# Substitutions in a minibinder against an ankyrin repeat protein

Let us begin with a phenylalanine. It sat on a loop of our target, an ankyrin repeat protein from Actinomycetes, where a helix and a strand of a 78-residue minibinder came together against it.

The target sequence: MAEGRTPLWRAVFAGKPDNARALVAAGADPHRPMMSGWSPARLAAAGPTPDLFGPPATLSDHESALLTESTRLRSVLGETYLLGLGLACVAGIDVAETTRRLHATPCTRDDNDLAVVGASDVPGGTVLTQPMGYRPQQQDVHERLSPGTFCYALYENPKSGTQGSLSRNGVLVAADLFPAGEAMENEPSDQVLLAYTCRHDAIAYACALTGLRLPDARPITGPPDVWLRLPN

The starting binder: SKKERLKFIAEYAEELAKELEKEDPELAKQFLKQINENKARIDDLDDDDDDIDLGNGRFIVPAKVVNLDEFNKKIFGV

Here is the predicted structure of the unmutated complex.
């Protein structure tokens, strides 16, 4: 049975290679599996010092693809200003289907109307955005968008910080307090990896988790492909 | 401040853990462990420090103890 995080794991996660080396010199085992099958050595292979403990550990093709794509997403998203941004990423449906599911009507931008959100087609799905509003994160949006797929949403609240939420198959699955923070001990293997590769970057995490392969930051920063008015 | 916001969220997570305890005591214990670890990390922060190695662990809170509309009102409307 895999155990939770160790001091060595935390040193690797925090980007402290001298601390990690000192712990190994004192007897810590970099190859001991933990955190859904990850080890400090396998985590290091996904990070900035892949040879921290000798030749880099082998990542599966799936893990390597997630690492490559999450790294690319962080690069293309860059320093994205988040204040007040509402965001929803929905896998596997395009803007036309998103519009149908939301019963929405195309409209012009209106930053004073909570019912108005931007929507953009990206490879892998749809990005919904609202400058200065939380509409994309509301429970009805999750329930309408996630049938047959899943949706991850964020809201950057100036008062409390960024909060996340996940729905699957038409049902809200979870709230994600402190998104892009260190994974919980019982999270699935992919989420352990993505929490590391996208740490402190909740938008990149949302995109990577949902398989949305944004070619650039426009679906986040605007303008969207279309503005939509959601019904009450 | 960042430290105050993190304390607010940790206290809210404790309220959710109490509700979860009635339905899933083992998961509630895991939440409380994570909450206590986050509180220790928060206490070690300088007011303006964003040191990643002292950062916060995330909480994945099951939907059975969360309604997003009530959550948004609690977090945003206070």
């Amino acid at each position: 049975m895999a155990e939770g995080r160790t001091p060595l794991w935390r040193a690797v996660f925090a980007g402290k290679p001298d601390n990690a080396r000192a712990l190994v010199a004192a007897g810590a085992d970099p190859h001991r599996p933990m955190m859904s099958g990850w080890s400090p050595a396998r985590l290091a292979a996904a990070g900035p010092t892949p040879d921290l403990f000798g030749p880099p550990a082998t990542l599966s093709d799936h893990e390597s693809a997630l690492l490559t794509e999450s790294t690319r997403l962080r690069s293309v998203l860059g320093e994205t200003y988040l204040l007040g941004l509402g965001l929803a990423c929905v896998a596997g449906i395009d803007v036309a289907e998103t519009t149908r599911r939301l019963h929405a009507t195309p409209c012009t931008r209106d930053d004073n109307d909570l019912a108005v959100v931007g929507a953009s087609d990206v490879p892998g799905g749809t990005v919904l955005t609202q400058p200065m509003g939380y509409r994309p994160q509301q429970q009805d949006v999750h329930e309408r968008l996630s049938p047959g797929t899943f949706c991850y949403a964020l809201y950057e609240n100036p008062k409390s910080g960024t909060q996340g939420s996940l729905s699957r198959n038409g049902v809200l699955v979870a709230a994600d307090l402190f998104p892009a923070g260190e994974a919980m001990e019982n999270e699935p293997s992919d989420q352990v990896l993505l929490a590391y590769t996208c740490r402190h970057d909740a938008i990149a995490y949302a995109c990577a988790l949902t398989g949305l392969r944004l070619p650039d930051a426009r679906p986040i920063t605007g303008p969207p492909d279309v503005w939509l008015r959601l019904p009450n | 401040s960042k430290k105050e916001r993190l304390k607010f969220i940790a206290e809210y997570a404790e309220e959710l853990a109490k509700e979860l305890e009635k339905e899933d005591p083992e998961l509630a214990k895991q939440f409380l462990k994570q909450i206590n670890e986050n509180k220790a990390r928060i206490d070690d922060l300088d007011d303006d420090d964003d040191d990643i190695d002292l950062g916060n662990g995330r909480f994945i809170v099951p939907a059975k103890v969360v309604n997003l509309d009530e959550f948004n009102k609690k977090i945003f409307g206070v």

All structures and binding effects here were computed rather than measured, and they may be mistaken.

That phenylalanine was the target's Phe178. Every substitution was made in the binder, and each variant was compared with the best design so far, which we will call the parent sequence.

## Glu37Pro and Asn38Arg

In the binder's second helix, Glu37 formed salt bridges with target Arg5 and Arg10, while Asn38 grazed Phe178. The pair seemed to hurt predicted binding badly. No reliable binding geometry emerged. Lost salt bridges or a proline-distorted helix could be responsible, but neither substitution was tested alone.

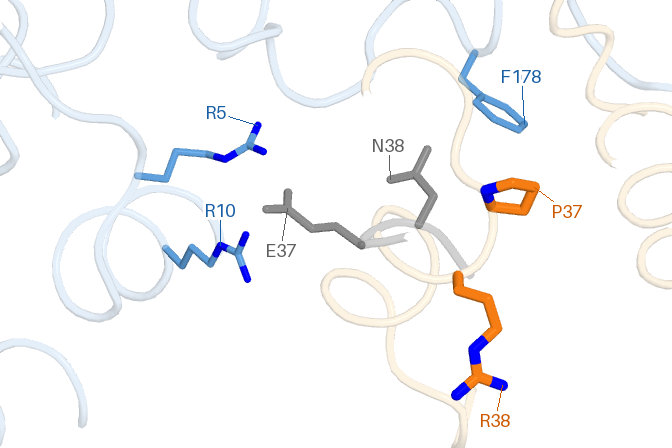
Glu37Pro and Asn38Arg are overlaid on the parent's pose near target Arg5, Arg10 and Phe178, with old side chains gray, new ones orange and target residues blue. Throughout, dashed lines are the polar contacts of just the one model drawn; the text follows the consensus of the predictions, so the two can differ.

## Arg58Tyr and Asp69Tyr

Arg58, in a binder loop, made salt bridges to target Asp176 and Glu187 and hydrogen bonds to Glu182 and Tyr205. Asp69, in the third helix, brushed target Gln138 and Gln139. Following these substitutions, the modelled complex showed greatly impaired binding. Its arrangement was uncertain, though tyrosine could not have supplied arginine's positive charge.

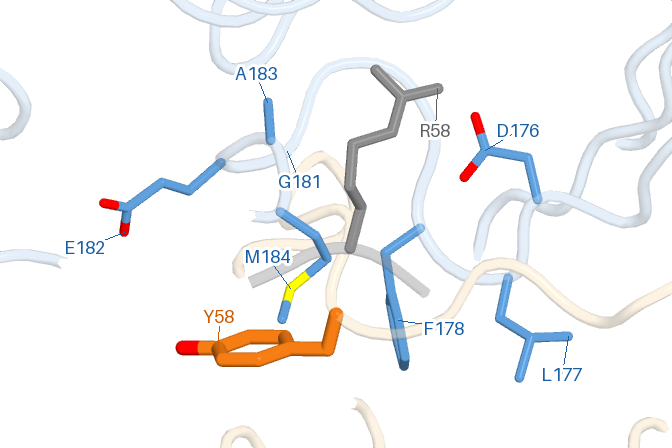
Arg58Tyr is shown near target Asp176, Phe178 and Glu182.

## Arg58His and Asp69Val

The same salt-bridging arginine and lightly touching aspartate became histidine and valine. Put simply, this binder was predicted to stick less tightly. It could not be placed with confidence, but histidine, shorter and mostly neutral, probably suited the target's acidic pair poorly.

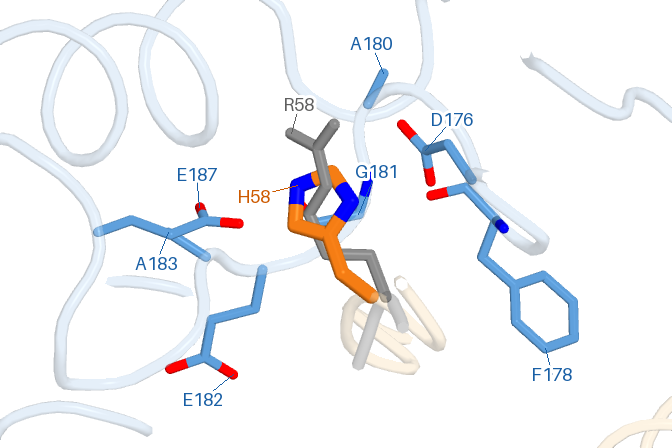
Arg58His is shown near target Asp176, Glu182 and Glu187.

## Arg41Pro

Arg41, in the second helix, lay close to the like charges of target Arg5 and Arg10. With proline there, predicted affinity fell, and no dependable pose remained. Any relief from repulsion may have been outweighed by proline's disruption of the helix.

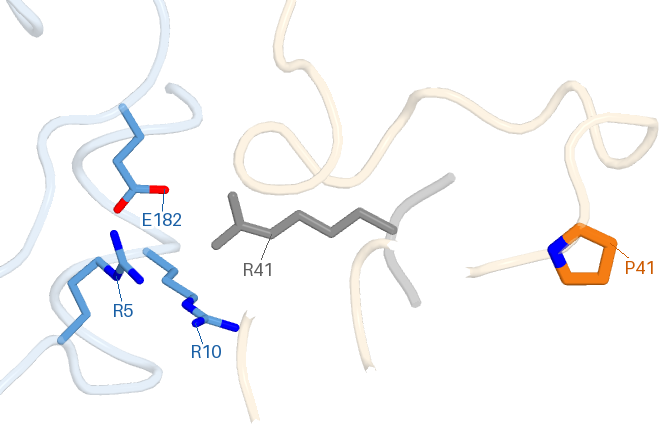
Arg41Pro is overlaid on the parent's pose near target Arg5, Arg10 and Glu182.

## Ala63Pro and Leu68Ile

The binder's loop residue Ala63 shared a backbone hydrogen bond with target Val173. Leu68, in the third helix, nestled among target residues including Gln139, Ser165 and Leu172. The modelled interface afterwards was plausibly less stable, and its contacts were unresolved. Proline lacks an amide hydrogen and isoleucine branches nearer the backbone, so either might have spoiled the fit.

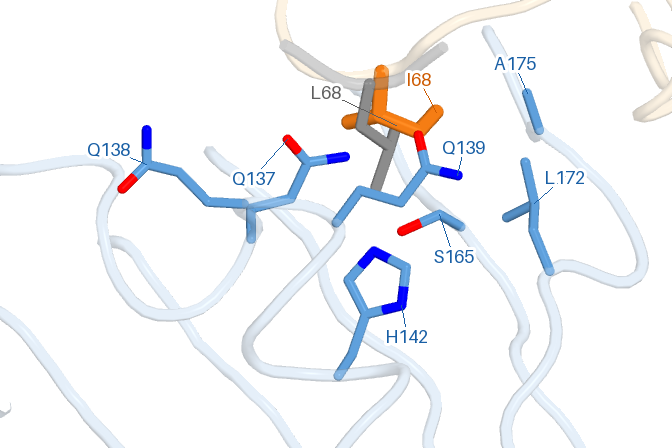
Leu68Ile is shown among target Gln139, His142, Ser165 and Leu172.

## Arg41Thr and Arg58Val

Here two binder arginines were replaced, one near target Arg5 and Arg10, the other bridging Asp176 and Glu187. In the prediction, this seemed to hurt binding. The new contacts could not be established, although losing Arg58's salt bridges was again a reasonable suspect.

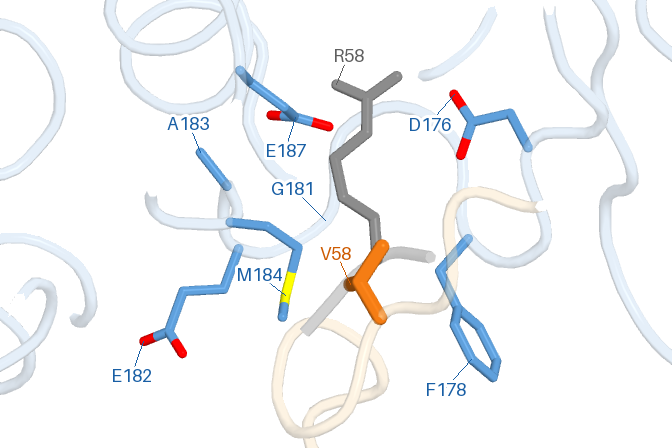
Arg58Val is shown near target Asp176, Met184 and Glu187.

## Gly55Ser

Now consider Gly55, a binder loop residue with no steady target contact. Following its substitution by serine, the complex showed greatly improved predicted binding, and this variant became the parent sequence.

Serine only skimmed the target's Phe178 to Glu182 loop and His200, but the binder shifted. Its Leu54 now met Phe178, its Asp69 met Gln138, and its Arg5 exchanged a hydrogen bond to Pro158's backbone for one to Ser160's. Perhaps replacing flexible glycine favored a loop shape that seated the whole binder better.

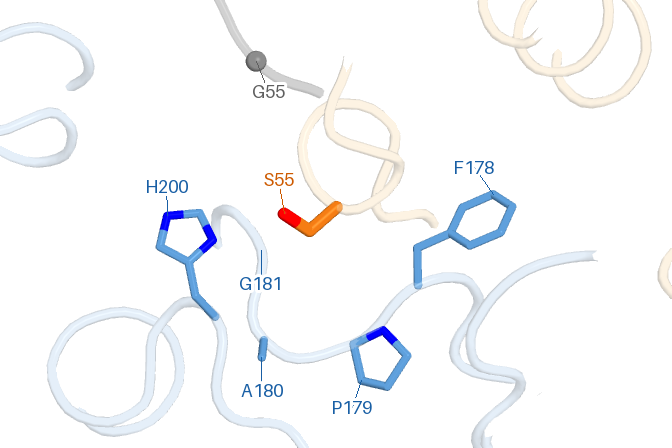
Gly55Ser is shown near target Phe178, Pro179 and His200, with the old binder overlaid on the new pose.

## Ile60Leu

Ile60, on the binder's strand, rested against target Met184 and Glu187. Put simply, leucine made the modelled binder stick far less tightly. It touched Asp176 and Glu187 but no longer Met184, and binder Arg5 lost its hydrogen bond to Ser160. Merely moving a methyl branch may have cost an important hydrophobic contact.

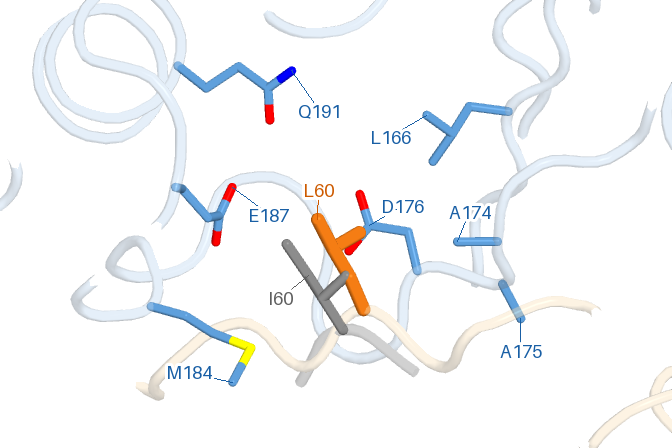
Ile60Leu is shown near target Asp176, Met184 and Glu187.

## Val61Lys

Next along the strand, Val61 paired backbone to backbone with target Ala175. When lysine replaced it, computed affinity fell sharply. No trustworthy pose emerged. Valine favors strands, so a flexible, charged replacement may have unsettled the pairing.

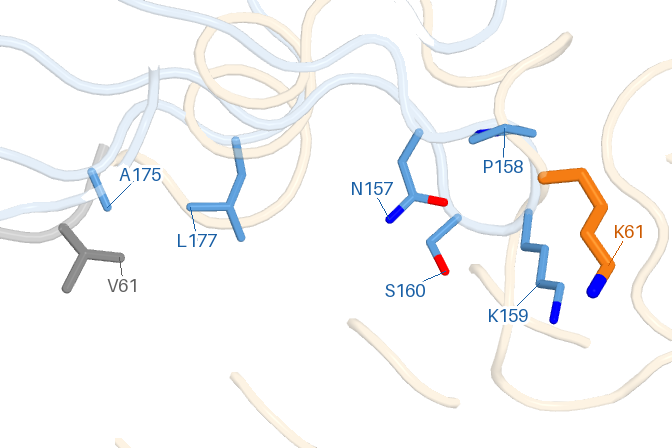
Val61Lys is overlaid on the parent's pose near target Lys159, Ala175 and Leu177.

## Arg58Lys and Asp69Ile

Binder Arg58 still bridged target Asp176 and Glu187, while Asp69 now touched Gln138 and hydrogen-bonded to Gln139's backbone. After both substitutions, the predicted interface was plausibly much less stable, with no clear geometry. Lysine kept the charge, so arginine's reach and forked tip may have mattered, but so may the loss of Asp69.

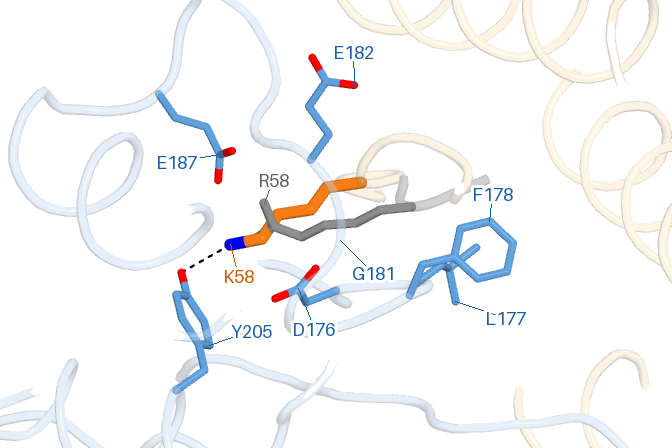
Arg58Lys is shown near target Asp176, Glu187 and Tyr205.

## Ile60Arg and Phe76Asp

Binder Ile60 contacted target Met184 and Glu187. Phe76, in the third helix, lay against target Ser160 through Gln163, Leu177 and Phe178. Together, the substitutions seemed to hurt predicted binding severely.

In a shifted pose, Arg60 formed salt bridges with Asp176 and Glu187 but missed Met184, while binder Arg58 lost its bridge to Asp176. Asp76 scarcely reached the target. The new charge pairs probably could not repay the lost hydrophobic packing.

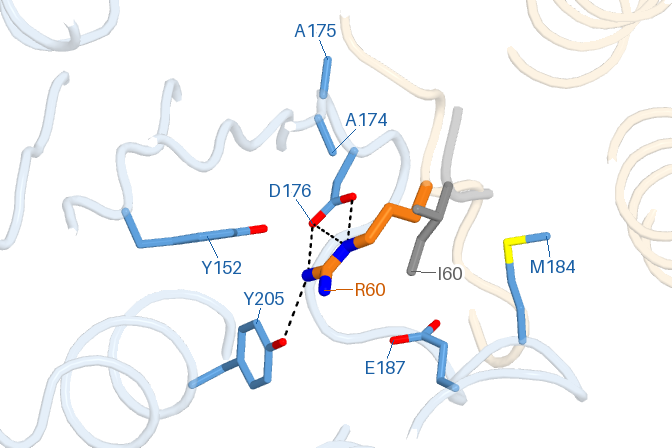
Ile60Arg is shown near target Asp176, Met184 and Glu187.

## Glu23Ile and Asn56Glu

Neither Glu23, in the binder's first helix, nor Asn56, in a loop, consistently touched the target. Following these substitutions, the complex showed improved predicted binding, and both entered the parent sequence. Neither new residue made steady contact, so the contacts did not explain the gain, and we cannot credit either alone.

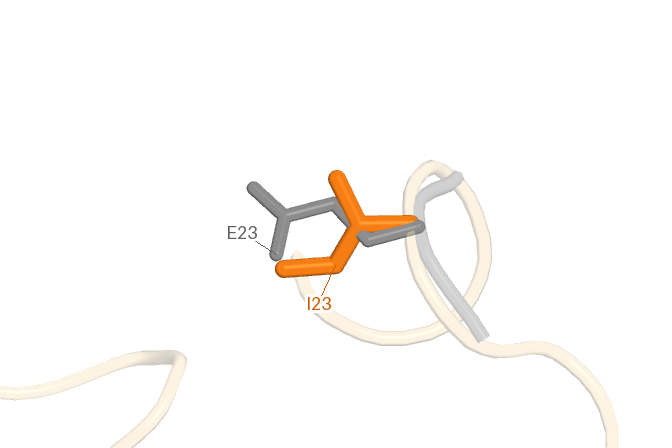
Glu23Ile is shown with no target residue close enough to draw.

## Gly57Ile and Ile60Leu

The binder's loop residue Gly57 grazed target Leu177 and Phe178, and Ile60 still lay against Met184 and Glu187. Put simply, this variant was predicted to stick about as before, and the parent sequence stayed.

Ile57 made only glancing contacts. Leu60, however, kept Met184 and Glu187 this time, adding Ala174 and Asp176. Retaining the methionine contact might explain why leucine was tolerated here.

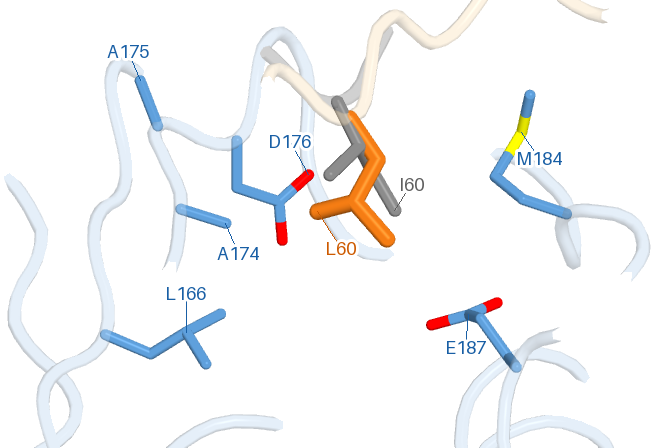
Ile60Leu is shown near target Ala174, Asp176, Met184 and Glu187.

## Leu27Ala and Ile60Leu

Leu27, in the second helix, had no regular target partner, whereas Ile60 had Met184 and Glu187. With both replaced, predicted affinity fell. Leu60 packed only against Asp176, and binder Ile9 lost target Leu177 and Phe178. That fitted our reading of Met184, though alanine may also have loosened the binder's own fold.

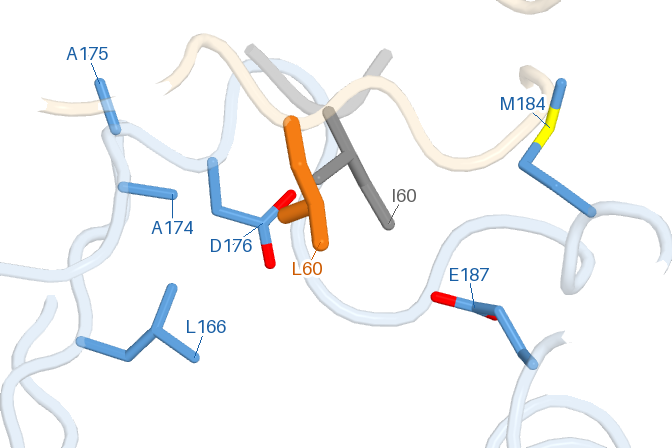
Ile60Leu is shown beside target Ala175, Asp176 and Met184.

## Ser55Asp and Asn72Phe

Binder Ser55 skimmed the target's Phe178 loop, and Asn72, in the third helix, hydrogen-bonded to target Gln137. The computed interface after these substitutions was plausibly less stable.

Asp55 hydrogen-bonded to His200, and Phe72 packed against Gln137, Gln163, Ser165 and Ala175. Yet binder Phe76 lost its backbone bond to Ser160 and its packing against Gly161 and Thr162. Perhaps the new ring displaced a more useful neighbor, though Asp55 could also have contributed.

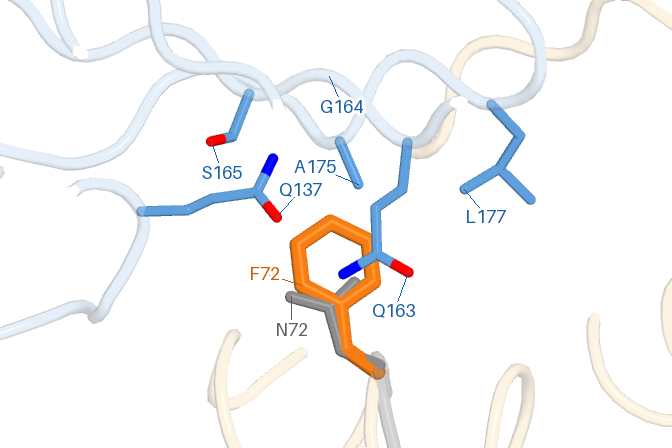
Asn72Phe is shown near target Gln137, Gln163, Ser165 and Ala175.

## Glu23Ile, Gly55Ser and Asn56Glu together

The best design carried these three substitutions. It was predicted to bind far better than the start, through a confidently modelled interface.

Its sequence: SKKERLKFIAEYAEELAKELEKIDPELAKQFLKQINENKARIDDLDDDDDDIDLSEGRFIVPAKVVNLDEFNKKIFGV

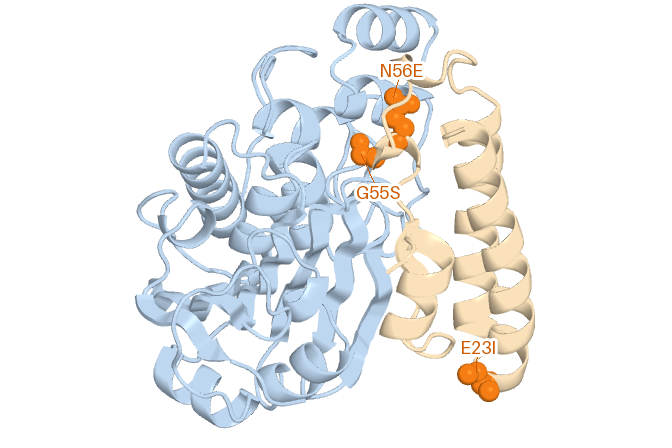
The final complex is shown with the target pale blue, the binder pale orange, and Glu23Ile, Gly55Ser and Asn56Glu as orange spheres.

So what did this target want? The predictions favored a binder whose backbone at positions 59, 61 and 63 paired with target Leu177, Ala175 and Val173. Around that strand, the binder's hydrophobic Leu6, Ile9, Leu54 and Phe76 gathered on Phe178, Leu68 met Leu172, and Ile60 reached Met184 more dependably than leucine did.

They also favored serine over glycine at binder position 55, and arginine at 58 facing target Asp176 and Glu187, although that arginine was never substituted alone. Ile23 and Glu56 were favored as a pair, for reasons unknown. The predictions argued against proline in the second helix, positive charges at strand positions 60 and 61, and new contacts gained at the expense of established packing.